# A nanobody against the C-terminal domain of an AMP-binding enzyme

A histidine on one of the target's helices sat in the middle of this binding site, with side chains from the nanobody's CDR1 and CDR3 loops gathered around it. The target was an AMP-binding enzyme C-terminal domain-containing protein from Pseudonocardia sp. 73-21, possibly just one domain of it. All structures and binding effects described here were predicted by computer, and none was measured.

Target sequence: MVDRYKDIVKSGGKNVSSMRVEAVLHAHPGVLRAAVIGLPHQRWGEAVTAVVVSRPGAVADEKDVLGFCRDRLAGFERPKRVVFADGLPETVGGKVLTYKLRAQLAELYGG

Starting nanobody: QVQLQESGGGLVQAGGSLRLSCAASGSISKFVRMDWDRQAPGKQRELVATIISDGSTSYADSVKGRFTISRDNAKNTVYLQMNSLKPEDTAVYYCNAVRILSPGYWASYWGQGTQVTVSS

The predicted pose of the binder on its target:
């Protein structure tokens, strides 16, 4: 049983479960780790954004990951961007520190 | 805590077949992905086959057409049917499963491996 409160990205007036999007991303065989955050966006208020660490040797780019999501997520749930990183900031216990990712990527959509 | 245990490995002549099993101590319906990986001596571990929660499968090019991954949710078991085996398939085969526990937090579980040896 996951906790009853889920991280929610409000995008275009709709609630998007970050956990649901993360589950789809982690199903992709080229994805080692993924986190989903909402970032400021002029049109959407917040845009669903994926940050992905690739498996060593995987040949997966943004188009491939977005295509995988298109088949498995509703349009409003799909990441607008997939950003690749060498690693994710984490607690000692392995939970991703999404506030650091939001700070690092705050200007991704111009601001 | 989920434990994975592989079985079905052994010695087989080239051209032969083996079926590997990966038995989970709990429900496999909660995993977003289950993989078979292999590692030959002195080489990096490589992904061989994947089955994901919607039943979709994928395979490394080196095994495509010869290996089939499948699962039985009632038995909490994932299988790797290996046909037309080649000496190059000799490796320790590992089962891996991935589950999302909460936002930003996931778990990966590994079995201890089963040896497959294909003689020429």
């Amino acid at each position: 049983m996951v906790d009853r409160y889920k991280d929610i990205v409000k995008s275009g007036g709709k609630n998007v479960s970050s956990m649901r999007v993360e589950a789809v991303l982690h199903a992709h065989p080229g994805v080692l780790r993924a986190a989903v955050i909402g970032l400021p966006h002029q049109r959407w208020g917040e845009a669903v954004t994926a940050v992905v660490v690739s498996r060593p040797g995987a040949v997966a780019d943004e188009k491939d990951v977005l295509g995988f999501c298109r088949d498995r997520l509703a349009g409003f749930e799909r990441p607008k961007r997939v950003v690749f990183a060498d690693g994710l900031p984490e607690t000692v216990g392995g939970k991703v520190l999404t506030y650091k990712l939001r700070a690092q990527l705050a200007e991704l959509y111009g601001g | 805590q989920v434990q994975l245990q592989e079985s079905g490995g052994g010695l087989v002549q080239a051209g032969g077949s083996l079926r590997l099993s990966c038995a989970a101590s709990g429900s496999i319906s909660k995993f977003v992905r289950m993989d078979w990986d292999r590692q030959a001596p002195g080489k990096q571990r490589e992904l061989v086959a994947t089955i994901i929660s919607d039943g979709s499968t994928s395979y490394a090019d080196s095994v495509k057409g010869r290996f089939t991954i499948s699962r039985d949710n009632a038995k909490n078991t994932v299988y790797l049917q290996m046909n037309s085996l080649k000496p190059e398939d000799t490796a320790v085969y590992y089962c891996n499963a991935v589950r999302i526990l909460s936002p930003g937090y996931w778990a990966s579980y590994w079995g201890q491996g089963t040896q497959v040896t294909v003689s020429s």

Residues are numbered sequentially along each chain, without an antibody numbering scheme. The histidine was the target's His26. On one side of it, CDR3 reached toward the target's Met19, Glu22 and the loop from Gly93 to Val96. Elsewhere, the nanobody's Asp35 and Asp37 formed salt bridges with target Arg55, and its Asp54 formed one with target Arg72.

Each mutant carried one new mutation and was compared with the reference, meaning the best design up to that point.

## The CDR3 loop

With S102G in CDR3, predicted affinity was higher. Serine had only grazed the target's Met19 and Glu22, and glycine did the same, so the contacts did not explain the gain. Glycine's greater backbone freedom may have let the loop settle more comfortably. This mutant became the reference.

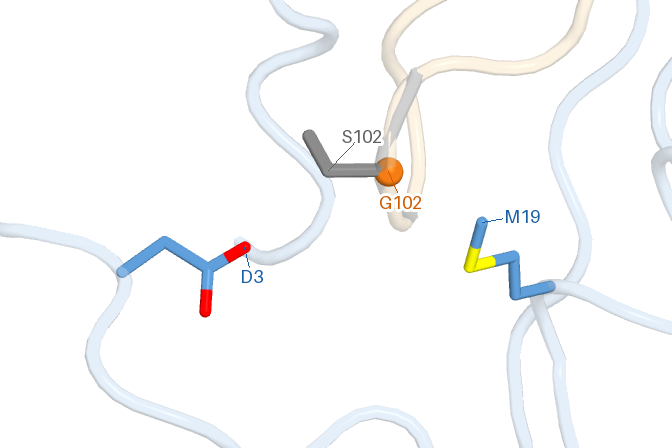
S102G near target Asp3 and Met19, with the old side chain in gray, the new one in orange and target residues in blue. Dashes in these pictures mark polar contacts in a single prediction; only those that persist from model to model count as bonds in the text.

G104V was predicted to impair binding severely. The glycine's backbone had hydrogen-bonded to target Glu22 and to the backbone of target Val96, whereas the mutant could not be placed reliably on the target. Valine branches right beside the backbone, which may have disfavored the shape those bonds required.

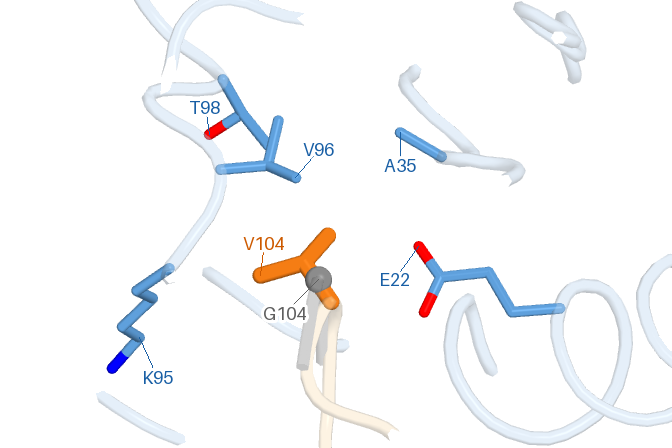
G104V with target Glu22, Lys95, Val96 and Thr98.

The modelled interaction got stronger with W106A. Tryptophan had rested against the target's His26 and Arg33, and alanine kept only the His26 contact. Perhaps the large ring had cost more in crowding than it returned in buried surface. The mutation joined S102G in the new reference.

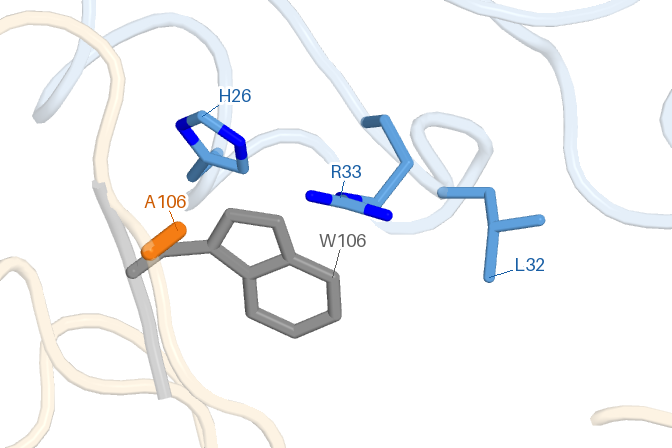
W106A beside target His26, Leu32 and Arg33.

Next door, Y105N left predicted affinity about the same. Tyrosine had lain against target Gly94 and Lys95, while the smaller asparagine merely brushed those residues, Gly93 and Glu22. The ring's contact apparently added little, and the reference kept its tyrosine.

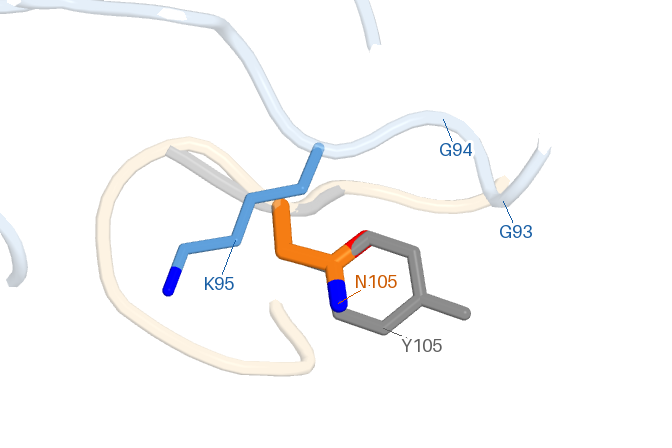
Y105N at the target loop of Gly93, Gly94 and Lys95.

## CDR1 against the helix

V32Y made the modelled interaction much weaker. The nanobody's valine had nestled against target Ala23 and His26, and with tyrosine no dependable binding arrangement emerged. So close to the helix, there was probably too little room for an aromatic ring.

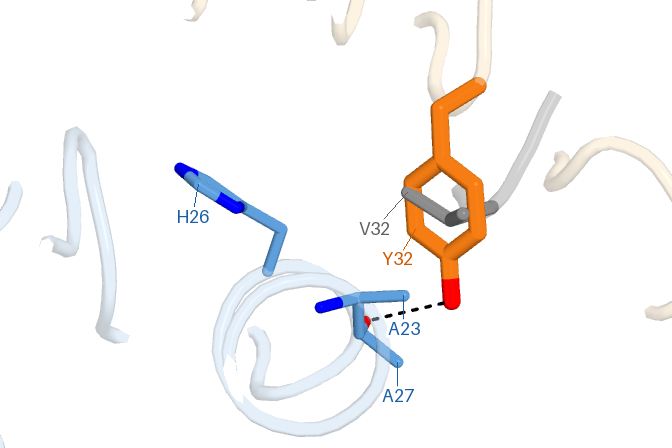
V32Y facing target Ala23, His26 and Ala27.

V32M also lowered predicted affinity, though less drastically. Methionine retained the contacts with target Ala23 and His26 and added Ala27. Its flexible chain may have been easier to accommodate than a ring, but both results suggested a space best filled by something compact.

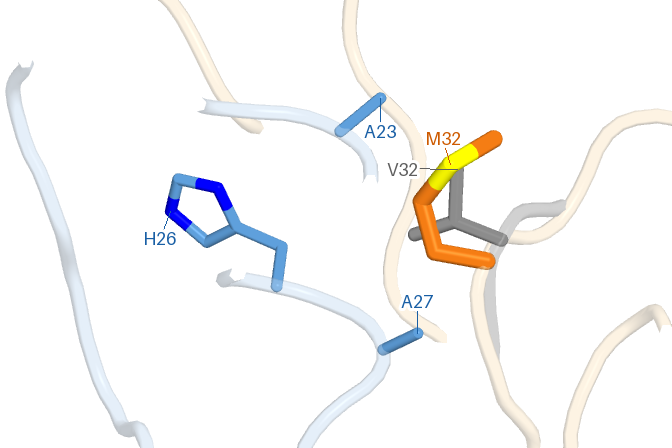
V32M facing target Ala23, His26 and Ala27.

## The tip and base of CDR3

Y105K made no real difference to predicted binding. Lysine traded the tyrosine's contacts for a hydrogen bond to the backbone of target Gly93. New backbone hydrogen bonds also appeared from nanobody Pro103 to target Lys95 and from nanobody Gly104 to target Arg33. Such bonds must compete with water, which may explain why they brought no net gain. The reference was unchanged.

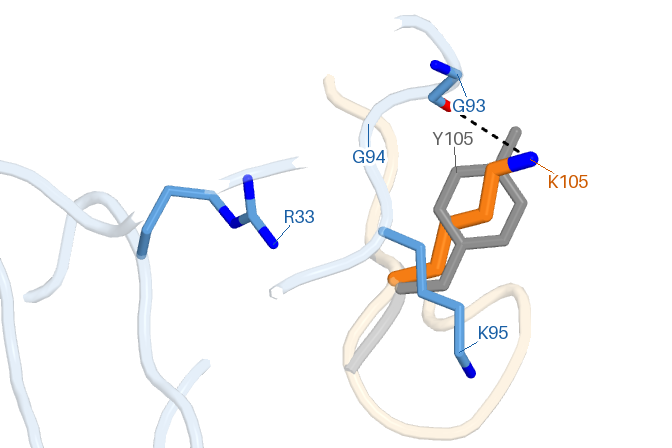
Y105K with target Arg33, Gly93, Gly94 and Lys95.

Predicted affinity fell sharply with V98F, near the base of CDR3. Valine had sat against target His26, but phenylalanine lost that contact and only skimmed target Leu32. The nanobody's Arg33 picked up a contact with target His28, without making up the loss. The ring seemed too bulky to take valine's place beside the histidine.

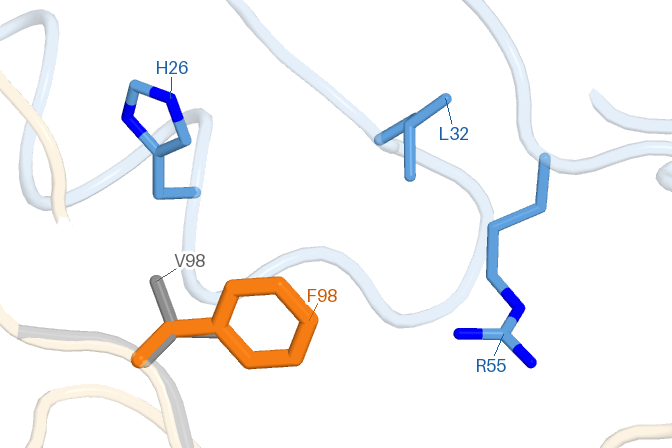
V98F among target His26, Leu32 and Arg55.

N96S left the modelled interaction essentially as it was, and was not kept. Neither asparagine nor serine at this nanobody position touched the target consistently, so there was presumably little at stake.

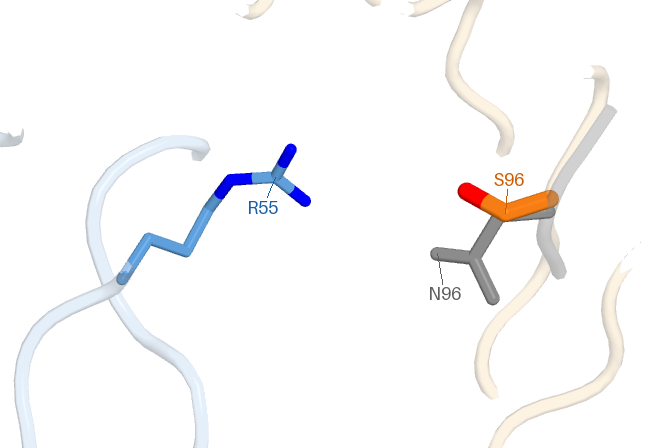
N96S with target Arg55.

## Charged residues in CDR1 and CDR2

R33G, in CDR1, was predicted to impair binding greatly. The nanobody's arginine had hydrogen-bonded to the backbone of target His26, His28 and Val31 and leaned on Ala27. With glycine, the model found no trustworthy placement. Backbone carbonyls at the end of a helix are good partners for arginine, and these bonds probably outweighed any repulsion from nearby target Arg55.

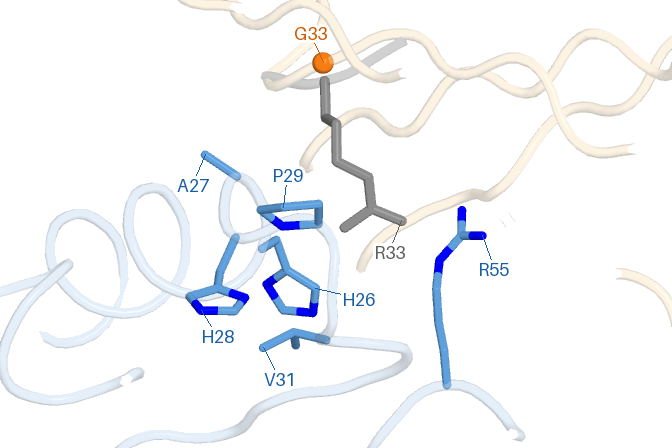
R33G, overlaid on the earlier design's pose, with target His26, Ala27, His28, Pro29, Val31 and Arg55.

In CDR2, D54N gave a far weaker modelled interaction. Aspartate's salt bridge with target Arg72 dwindled to a faint contact, and nanobody Ile52 lost touch with target Phe68. Asparagine is nearly the same size but neutral, so the charge probably mattered both for the pairing and for holding CDR2 in place.

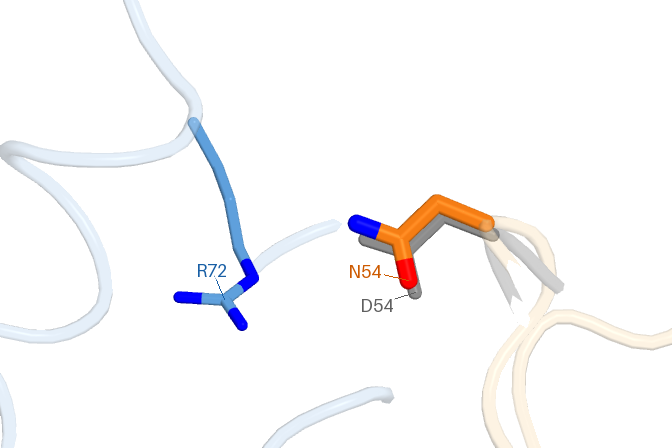
D54N opposite target Arg72.

## Nonpolar contacts in CDR3 and CDR2

Back in CDR3, predicted affinity was lower with V98Y. Tyrosine gave up valine's contact with target His26 and hydrogen-bonded to target Arg55. That bond may explain why it fared less badly than phenylalanine, but neither ring matched the small aliphatic side chain.

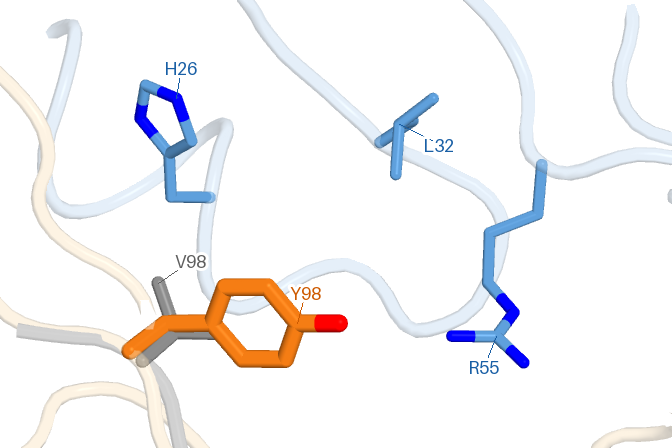
V98Y among target His26, Leu32 and Arg55.

I52S, in CDR2, weakened the modelled interaction considerably. Isoleucine had bridged target Ala27 and Phe68, while serine offered only a hydrogen bond to the Ala27 backbone. This was probably poor compensation for uncovering a hydrophobic patch.

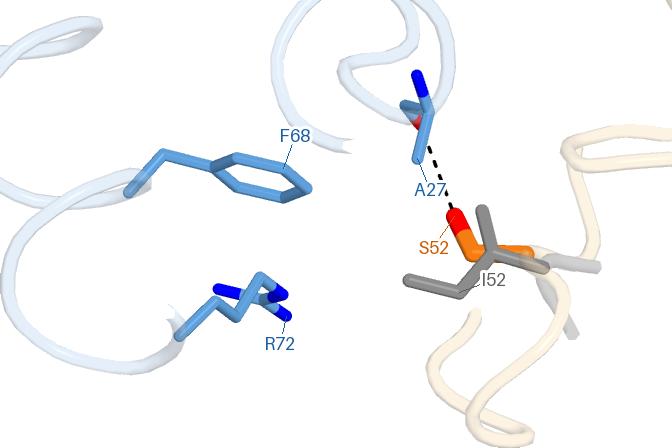
I52S with target Ala27, Phe68 and Arg72.

## CDR2 and the turn of CDR3

Predicted binding held steady with S56T in CDR2. Both serine and threonine made only glancing contact with target Arg72, so the extra methyl group apparently had little to do. Serine stayed in the reference.

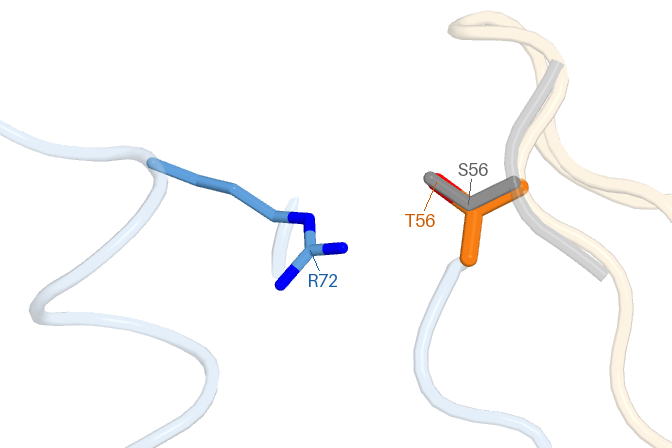
S56T near target Arg72.

G104F, in CDR3, left predicted affinity about level. Phenylalanine preserved glycine's backbone hydrogen bonds to target Glu22 and Val96, and its ring met target Lys6, Asp7, Ser18, Val96 and Thr98. Size alone therefore seemed unlikely to explain the G104V result, which may have reflected valine's branching or the Trp106 still present in that mutant. With no advantage from the new contacts, glycine was retained.

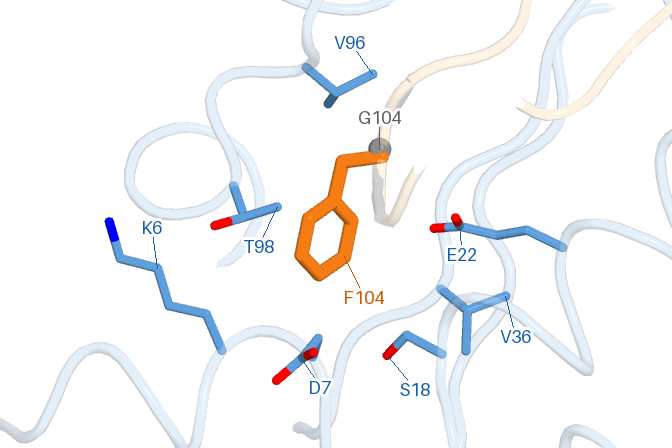
G104F among target Lys6, Asp7, Ser18, Glu22, Val96 and Thr98.

P103L brought a steep drop in predicted affinity. Proline had fitted against target Asp7 and Met19, and the leucine mutant had no convincing bound structure. The proline ring may have both filled that spot and set the turn that presented the backbone of nanobody Gly104.

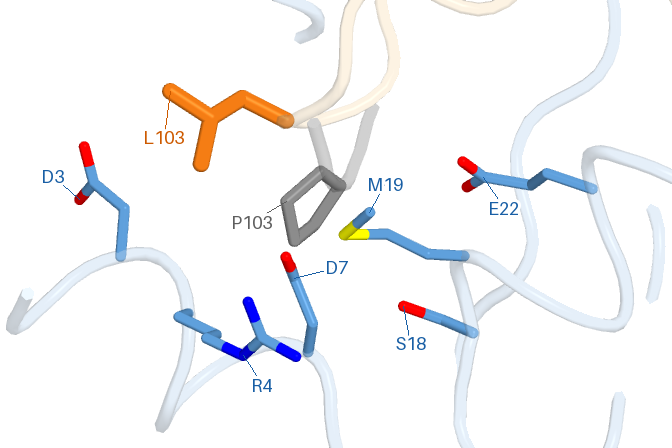
P103L near target Asp7, Ser18, Met19 and Glu22.

The CDR2 mutation I52N was predicted to impair binding heavily. Asparagine still touched target Ala27 and hydrogen-bonded to its backbone, but isoleucine's contact with target Phe68 was gone. As with serine, a polar bond did not seem to replace nonpolar contact with that ring.

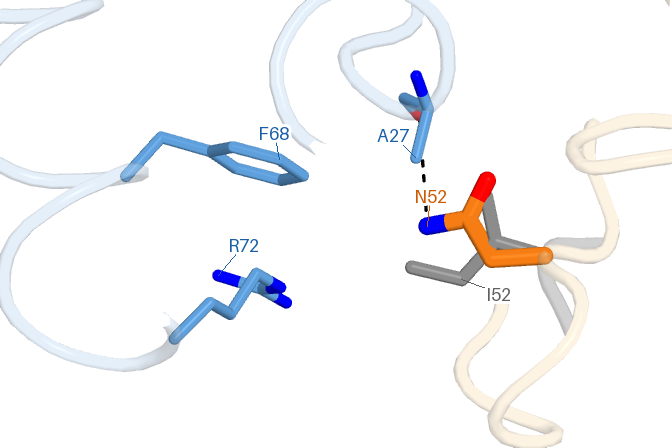
I52N with target Ala27, Phe68 and Arg72.

## What the target wants from a binder

The best design carried S102G and W106A. Its predicted affinity was much higher than that of the starting nanobody, and its interface was modelled with confidence.

Final nanobody: QVQLQESGGGLVQAGGSLRLSCAASGSISKFVRMDWDRQAPGKQRELVATIISDGSTSYADSVKGRFTISRDNAKNTVYLQMNSLKPEDTAVYYCNAVRILGPGYAASYWGQGTQVTVSS

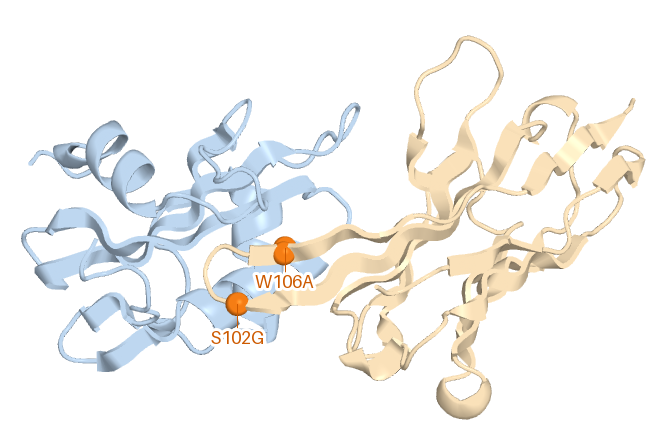
The final complex, with the target in pale blue, the nanobody in pale orange and the changed side chains as orange spheres.

The predictions favored compact nonpolar side chains around target His26: valine at nanobody positions 32 and 98, and alanine over tryptophan at 106. They also favored an arginine at nanobody position 33 to bond with the target backbone, isoleucine at 52 to cover target Ala27 and Phe68, and a negative charge at 54 facing target Arg72. The nanobody's Asp35, Asp37, Leu47, Thr50 and Ile100 also lined the interface, but were never varied.

In CDR3, the models preferred glycine at 102, proline at 103 and a residue at 104 that preserved the backbone bonds to target Glu22 and Val96, as glycine and phenylalanine did. Nanobody positions 56, 96 and 105 tolerated the mutations tried.

The predictions argued against bulk beside target His26, polar residues at nanobody position 52, valine at 104, and the loss of the nanobody's Arg33, Asp54 or Pro103. Extra contacts alone were a poor guide, since both predicted gains came from making a side chain smaller.